Client: The target is a YCII-related domain-containing protein: MAEVVVEIHVPMVPVSGPHLWIDRIEEFLTELEEGGDVEVPDDGEEFGDVYVFLLGGAGEEELLAAASRAVSLPDVPAGAFAMVTDDEAPEWGLGRRVDLPLR

The starting antibody Fv is: VH: EVQLVQSGAEVKKPGASVKVSCKASGYTSTRDITHWVRQAPGQGLEWIGGIGPDFGGTYYRRKFQGRVTMTADTSTSTVYMELSSLRSEDTAVYYCARGPRRRYFPRYGFAYWGQGTLVTVSS VL: DVQVTQSPSSLSASVGDRVTITCRSSQSIDPKSVTKGLSWYLHKPGKAPQLLIYDISHRASGVPDRFSGSGSGTDFTLTISSLQPEDFATYYCLQSSKYTSTFGQGTKVEIK

Folding the sequences together gives this model.
Amino acid sequence: MAEVVVEIHVPMVPVSGPHLWIDRIEEFLTELEEGGDVEVPDDGEEFGDVYVFLLGGAGEEELLAAASRAVSLPDVPAGAFAMVTDDEAPEWGLGRRVDLPLR
Amino acid sequence: EVQLVQSGAEVKKPGASVKVSCKASGYTSTRDITHWVRQAPGQGLEWIGGIGPDFGGTYYRRKFQGRVTMTADTSTSTVYMELSSLRSEDTAVYYCARGPRRRYFPRYGFAYWGQGTLVTVSS
Amino acid sequence: DVQVTQSPSSLSASVGDRVTITCRSSQSIDPKSVTKGLSWYLHKPGKAPQLLIYDISHRASGVPDRFSGSGSGTDFTLTISSLQPEDFATYYCLQSSKYTSTFGQGTKVEIK
């Protein structure tokens, strides 16, 4: 049975120095996983012009809410979106697109 | 379908190293994790570690850290497990195993197994 | 490290008996989890292990329907509804996490 996975896609905009928001999002998602709210199936990585984070282990609504909170952290670039997919998808970027943050 | 074919049996002295290969054929992905499992005579199955050559790196059971190295040659779909500083307790049949062709989420178990490689460490 | 304990270590049963093997993991598995799994294997001497059940309760391809898996949280069960002569083997549960896996110690099923 396929389980829902949400991919958080965040544009990699040019900045002076490191992309500190990547670490900030990873720390936030780790805290949610430790609290039992969601799972982080794998590390995030660059994917073309975006950085992708993964969420699972909960219903779509809960995963999208967590994704929305993640992209609302300080200094996260604008233009983020989620892809609602599942753990059987062969590659990233498939499924249904949802703009982030949620309204 | 995936088939896993391992290298042949090995006889080693204590203190030596052994390197076992596992070649995948059929549909495969560089995101597949290849796992290594052994069974010593009279013992149960023991997970050693795994390698995801494109994503996630290598993961070793703490017991084997420092003695095991897993590598991959993606151009030949071959994974290697090298175990160093061999002891008589390392005598076992070594298997490689994989889940189905999905992301390496562990829900799916080890559906495909190599035929096994007997490693004998005589002291 | 995750700890996985099977019970019993061995058992004897007759053809036609219902056999139940249990597996307890120190790490809980949520039903919606995509980072954890519990699977069951059959292992006979001289052969590679064979996957019987994945994701707690899903029968692998080609596995007879007398094999079933159940459980939740930390406690899991493999059931053979009517033991057949070919079911003489050692059975293992495997708890898998994102990067590591742990086998139970095995349950040897002997036919009386």

Consultant: All structures and binding outcomes here are computed, not measured.

Client: Numbering each chain sequentially, what does heavy R31→H do?

Consultant: The arginine, in CDR-H1, grazes target D42, E45 and W92. With histidine, predicted affinity decreases, so the start remains the incumbent, the best design so far. The variant cannot be placed reliably, but losing a positive charge beside two acids may be the cost.

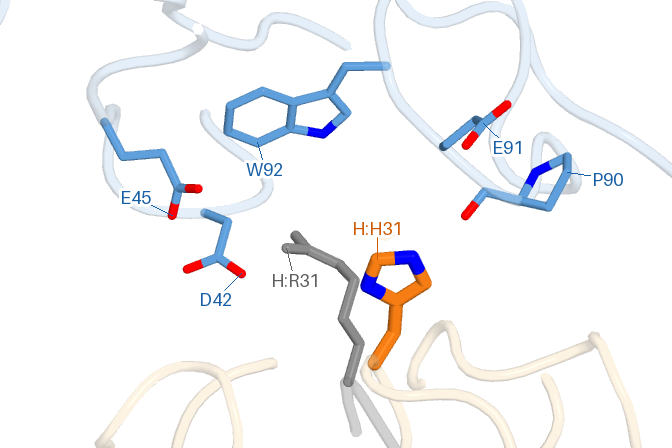
Heavy R31→H is laid onto the earlier pose near target D42, E45 and W92, with the old side chain gray, the new orange and the target blue. Each close-up shows one of several predicted models, with close polar atoms joined by dashes; a bond that most other predictions lack is treated as absent in the text.

Client: What about heavy G57→R/P106→S?

Consultant: Neither original residue has a steady target contact. The pair is predicted to strengthen binding and is carried forward. Heavy R57, in CDR-H2, forms salt bridges with target D42 and D43, while heavy S106, in CDR-H3, finds no partner. Charge pairing is the likelier explanation, though this step does not isolate it.

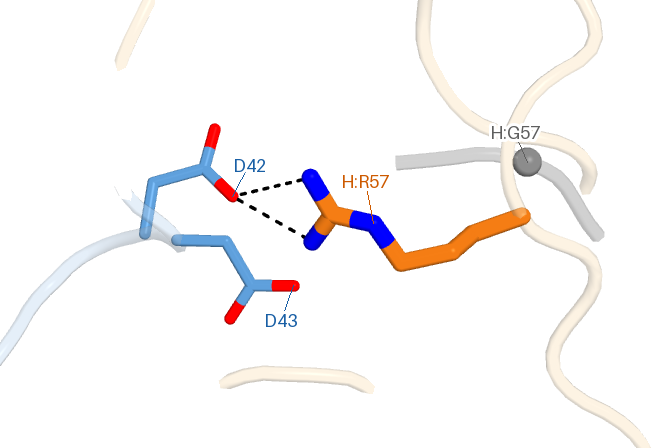
Heavy G57→R is shown with target D42 and D43.

Client: How does heavy R103→P / light V34→L fare?

Consultant: Heavy R103, in CDR-H3, rests against target W92. Light V34, in CDR-L1, contacts target E3, P41, G56 and D87, and its backbone hydrogen-bonds to E39. Predicted affinity is about unchanged, so neither change is kept. Proline only skims target D42, L54 and W92, while leucine reproduces valine's contacts.

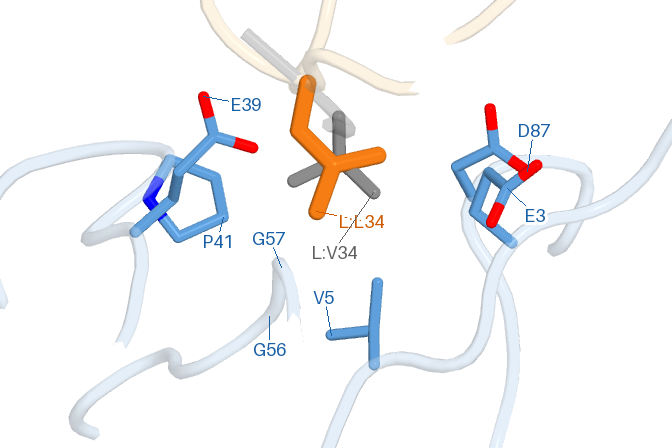
Light V34→L is shown among target E3, E39, P41, G56 and D87.

Client: And heavy G52→K/F55→R/S106→P with light V34→L?

Consultant: The three heavy residues lack steady contacts, and light V34 sits as before. This combination is superior by the score and becomes the incumbent. In CDR-H2, heavy K52 pairs with target D42 and heavy R55 with target E45, although heavy R57 gives up its bridge to D42. The restored proline makes no steady contact, and leucine keeps valine's partners. Added positive charge plausibly suits this acidic patch, but no single change can be credited.

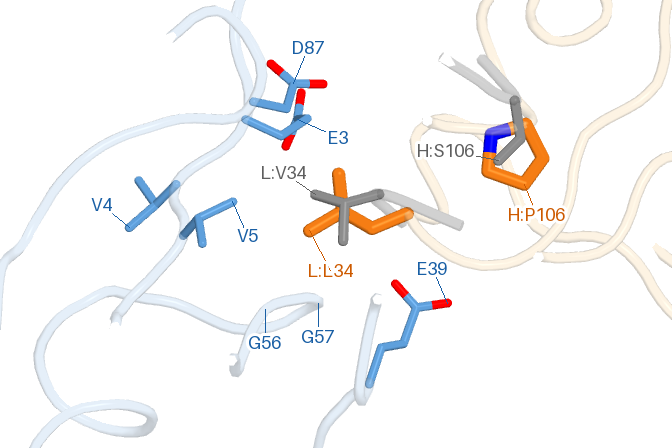
Light V34→L and heavy S106→P appear with target E3, E39, G56 and D87.

Client: What happens with heavy R103→M?

Consultant: In the incumbent, this arginine only brushes target A89. Methionine is computed to be favorable and is kept. It makes just a glancing contact with target W92, so the contacts do not explain the gain.

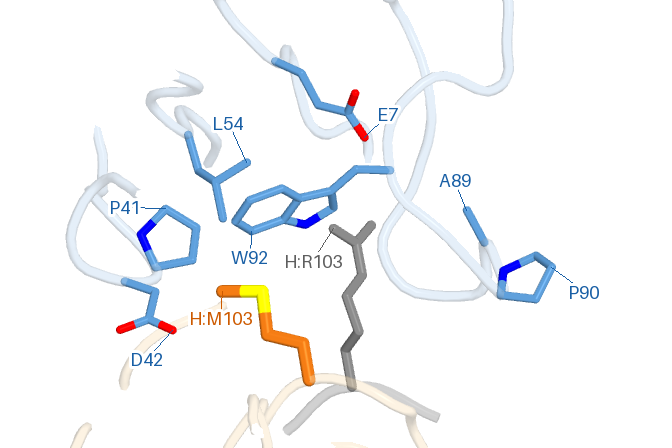
Heavy R103→M is shown with target P41, D42, L54, A89 and W92.

Client: And light T35→I?

Consultant: This CDR-L1 threonine lies against target E39 and hydrogen-bonds to it. The variant is predicted to bind about equally well, so threonine stays. Isoleucine keeps the packing without the hydrogen bond, suggesting that the bond is dispensable.

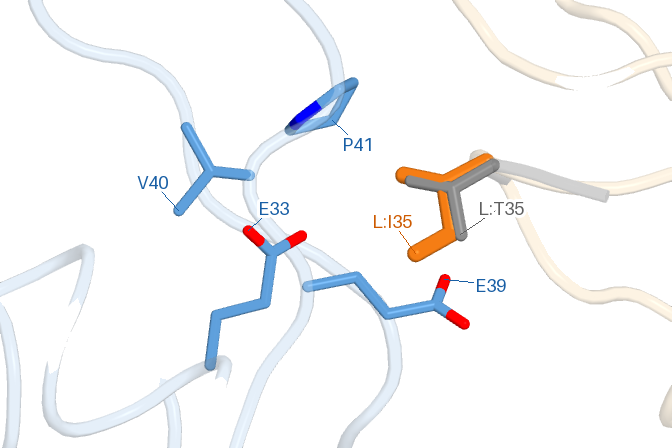
Light T35→I appears beside target E33, E39, V40 and P41.

Client: What does light K98→L do?

Consultant: This CDR-L3 lysine forms a salt bridge with target E33, hydrogen-bonds to the V40 backbone and touches P41. Leucine is predicted to weaken binding and is dropped. Only the P41 contact survives, so the loss probably reflects the two polar interactions, which a hydrocarbon side chain cannot make.

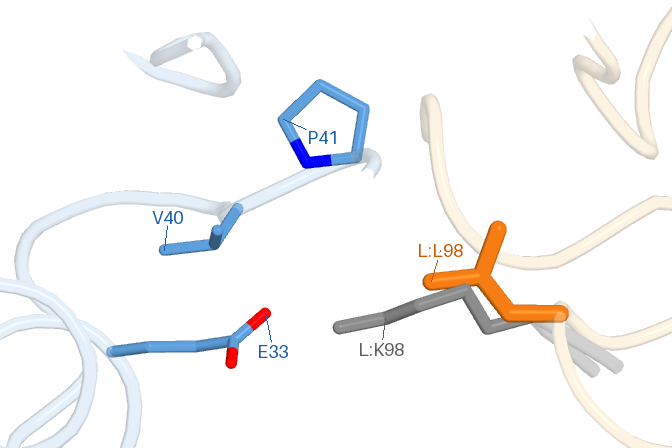
Light K98→L is shown with target E33, V40 and P41.

Client: How about light T35→W?

Consultant: Threonine still has its packing and hydrogen bond at target E39. Predicted affinity decreases sharply, and the incumbent stands. No reliable binding arrangement emerges. Since isoleucine is tolerated, the large indole ring may simply not fit.

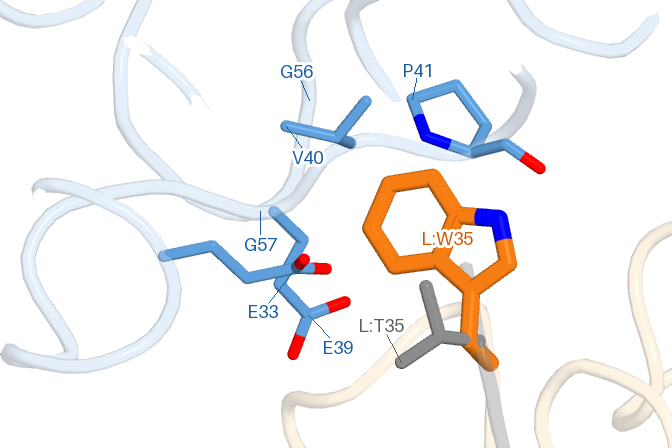
Light T35→W is shown with target E33, E39, P41 and G56.

Client: What comes of heavy R102→M?

Consultant: The arginine, in CDR-H3, leans on target P90. Predicted affinity increases, making this variant the incumbent. Methionine spreads across target P90, E91 and W92, and its flexible, nonpolar side chain probably suits the proline and tryptophan rings better than a charged one does.

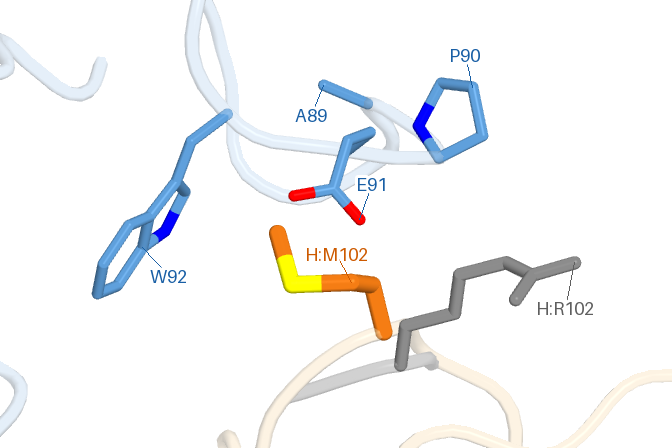
Heavy R102→M appears with target A89, P90, E91 and W92.

Client: What about heavy K52→H/R55→Y with light S33→N/H58→F?

Consultant: Heavy K52 bridges to target D42, while heavy R55 now only skirts target G44, E45 and Y51. Light S33 hydrogen-bonds to target E39, and light H58, in CDR-L2, contacts target M1. The set is computed to be strongly unfavorable and is discarded. There is no dependable model of its contacts. Removing two positive charges near acids is a plausible cause, but the light changes may contribute.

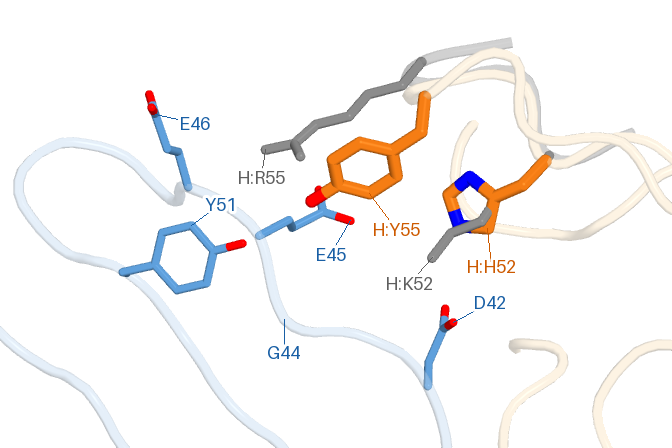
Heavy K52→H/R55→Y is laid onto the earlier pose near target D42, G44, E45 and Y51.

Client: And heavy R55→H/M103→S/F105→M with light Y54→F?

Consultant: Heavy R55 has those same faint contacts, heavy M103 now nestles against target P41, D42 and L54, and heavy F105 covers target P41 and D87. Light Y54, in the framework, touches target M1. The variant is inferior by the score and is not kept. Heavy H55 stays marginal and heavy M105 retains both partners, but heavy S103 and light F54 lose steady contact. Heavy R101 also lets go of target E88. Any of these losses could matter.

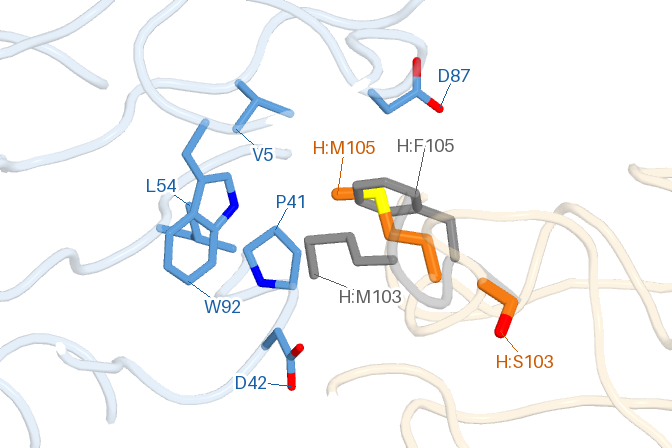
Heavy M103→S/F105→M is shown with target P41, D42, L54 and D87.

Client: How does heavy M103→Y fare?

Consultant: Methionine sits against target P41, D42 and L54. The tyrosine variant is predicted to bind worse, so methionine stays. The ring contacts target W92 instead, and other interactions lapse, including heavy R101's bridge to target E88 and heavy M102's contact with target P90. A bulky, rigid ring may shift the loop.

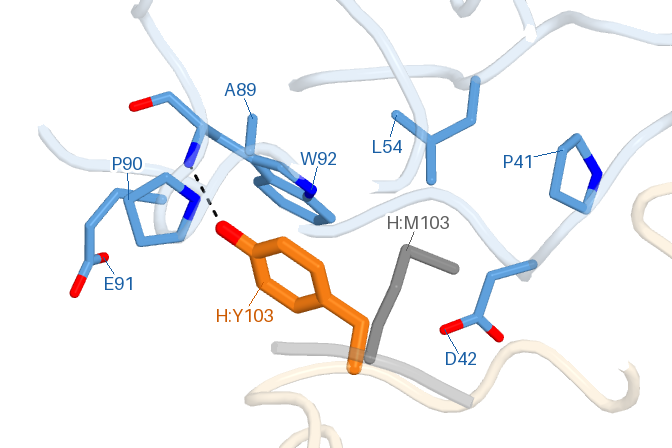
Heavy M103→Y appears among target P41, D42, L54, P90 and W92.

Client: What about heavy R31→A / light T35→S?

Consultant: Heavy R31 now bridges target E45 and E91 and lies against W92, while light T35 holds target E39. This step is predicted to weaken binding greatly and is set aside. Both smaller residues make only faint contacts, and heavy CDR-H3 loses several of its own. Lost charge pairing and packing are likely causes, though the two changes cannot be separated.

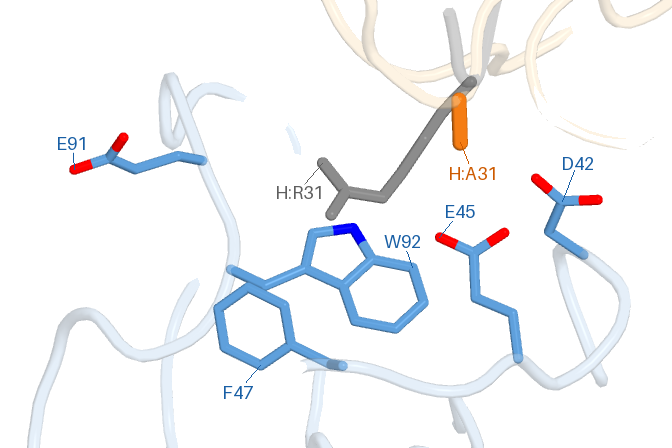
Heavy R31→A is shown with target D42, E45, E91 and W92.

Client: And heavy D54→Y/R101→V?

Consultant: Heavy D54 sits near target E45, a like charge, and heavy R101 lies along target E88 in a salt bridge. Together the changes are computed to be unfavorable, leaving the incumbent in place. Tyrosine settles against target E45, but valine only grazes target D87. Losing the bridge may outweigh any relief from repulsion.

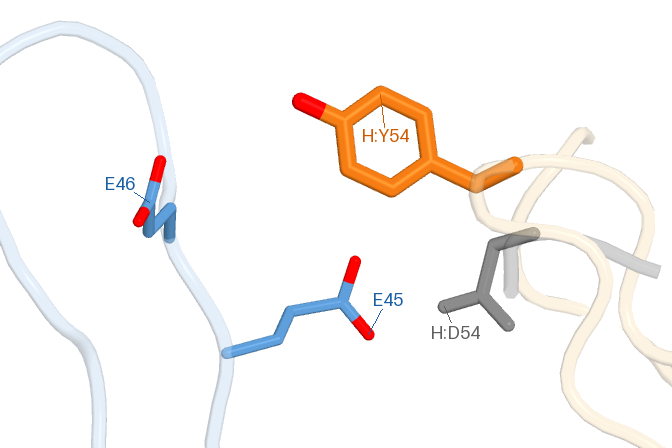
Heavy D54→Y appears beside target E45 and E46.

Client: What does heavy R31→K do?

Consultant: Arginine engages target E45, E91 and W92. Predicted affinity holds about level, so arginine stays. Lysine keeps the E45 bridge and W92 packing without the E91 bridge. Given the histidine and alanine variants, a long, positive side chain seems to be what counts.

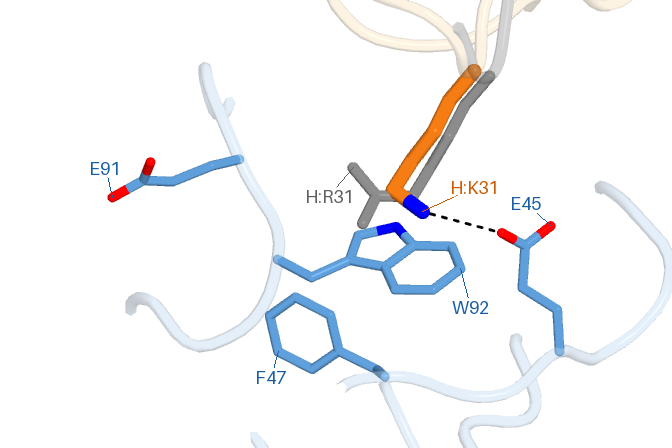
Heavy R31→K is shown with target E45, F47, E91 and W92.

Client: How about light L34→K?

Consultant: Leucine fits among target E3, P41, G56 and D87, with a backbone hydrogen bond to E39. Lysine is far inferior by the score and is dropped. It keeps that bond and contacts target E3 and E39, but loses P41, G56 and D87, while heavy M102 and M103 also lose packing. Despite the nearby acids, this spot appears to need a nonpolar side chain.

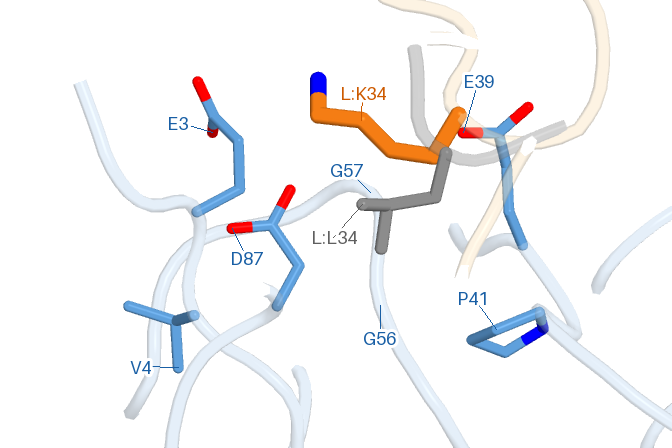
Light L34→K appears among target E3, E39, P41, G56 and D87.

Client: Which design is best overall?

Consultant: The incumbent, carrying heavy G52→K/F55→R/G57→R/R102→M/R103→M and light V34→L, is predicted to bind far better than the start, with a confidently modelled interface: VH: EVQLVQSGAEVKKPGASVKVSCKASGYTSTRDITHWVRQAPGQGLEWIGGIKPDRGRTYYRRKFQGRVTMTADTSTSTVYMELSSLRSEDTAVYYCARGPRMMYFPRYGFAYWGQGTLVTVSS VL: DVQVTQSPSSLSASVGDRVTITCRSSQSIDPKSLTKGLSWYLHKPGKAPQLLIYDISHRASGVPDRFSGSGSGTDFTLTISSLQPEDFATYYCLQSSKYTSTFGQGTKVEIK

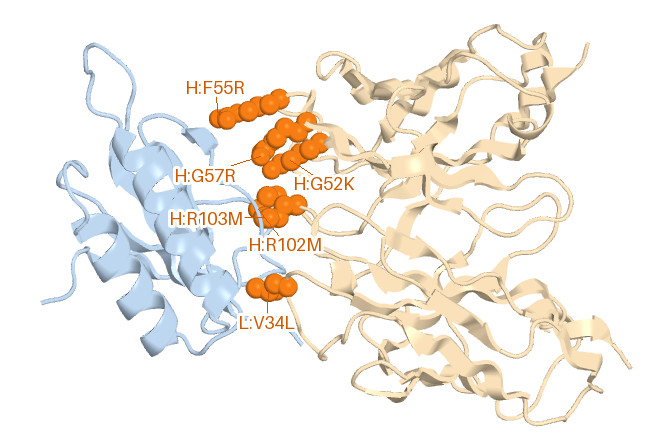
The whole final complex shows the target in pale blue, the binder in pale orange and side chains that differ from the start as orange spheres.

Client: What does this target want from a binder?

Consultant: The predictions favor long, positive side chains facing its acids: heavy 31 at target E45, heavy 52 and 57 at target D42 and D43, heavy 101 at target E88, and light 98 at target E33. Single changes support this only at heavy 31 and light 98. Heavy R107 and Y108 also engage target D87, but are never varied.

Between these charges, the predictions favor nonpolar packing: methionine at heavy 102 against target P90 to W92, methionine at heavy 103 against target P41 and L54, and leucine or valine at light 34. Light 35 accepts threonine or isoleucine beside target E39. They argue against removing the positive charges, placing large rings at heavy 103 or light 35, and putting lysine at light 34 merely because acids are close.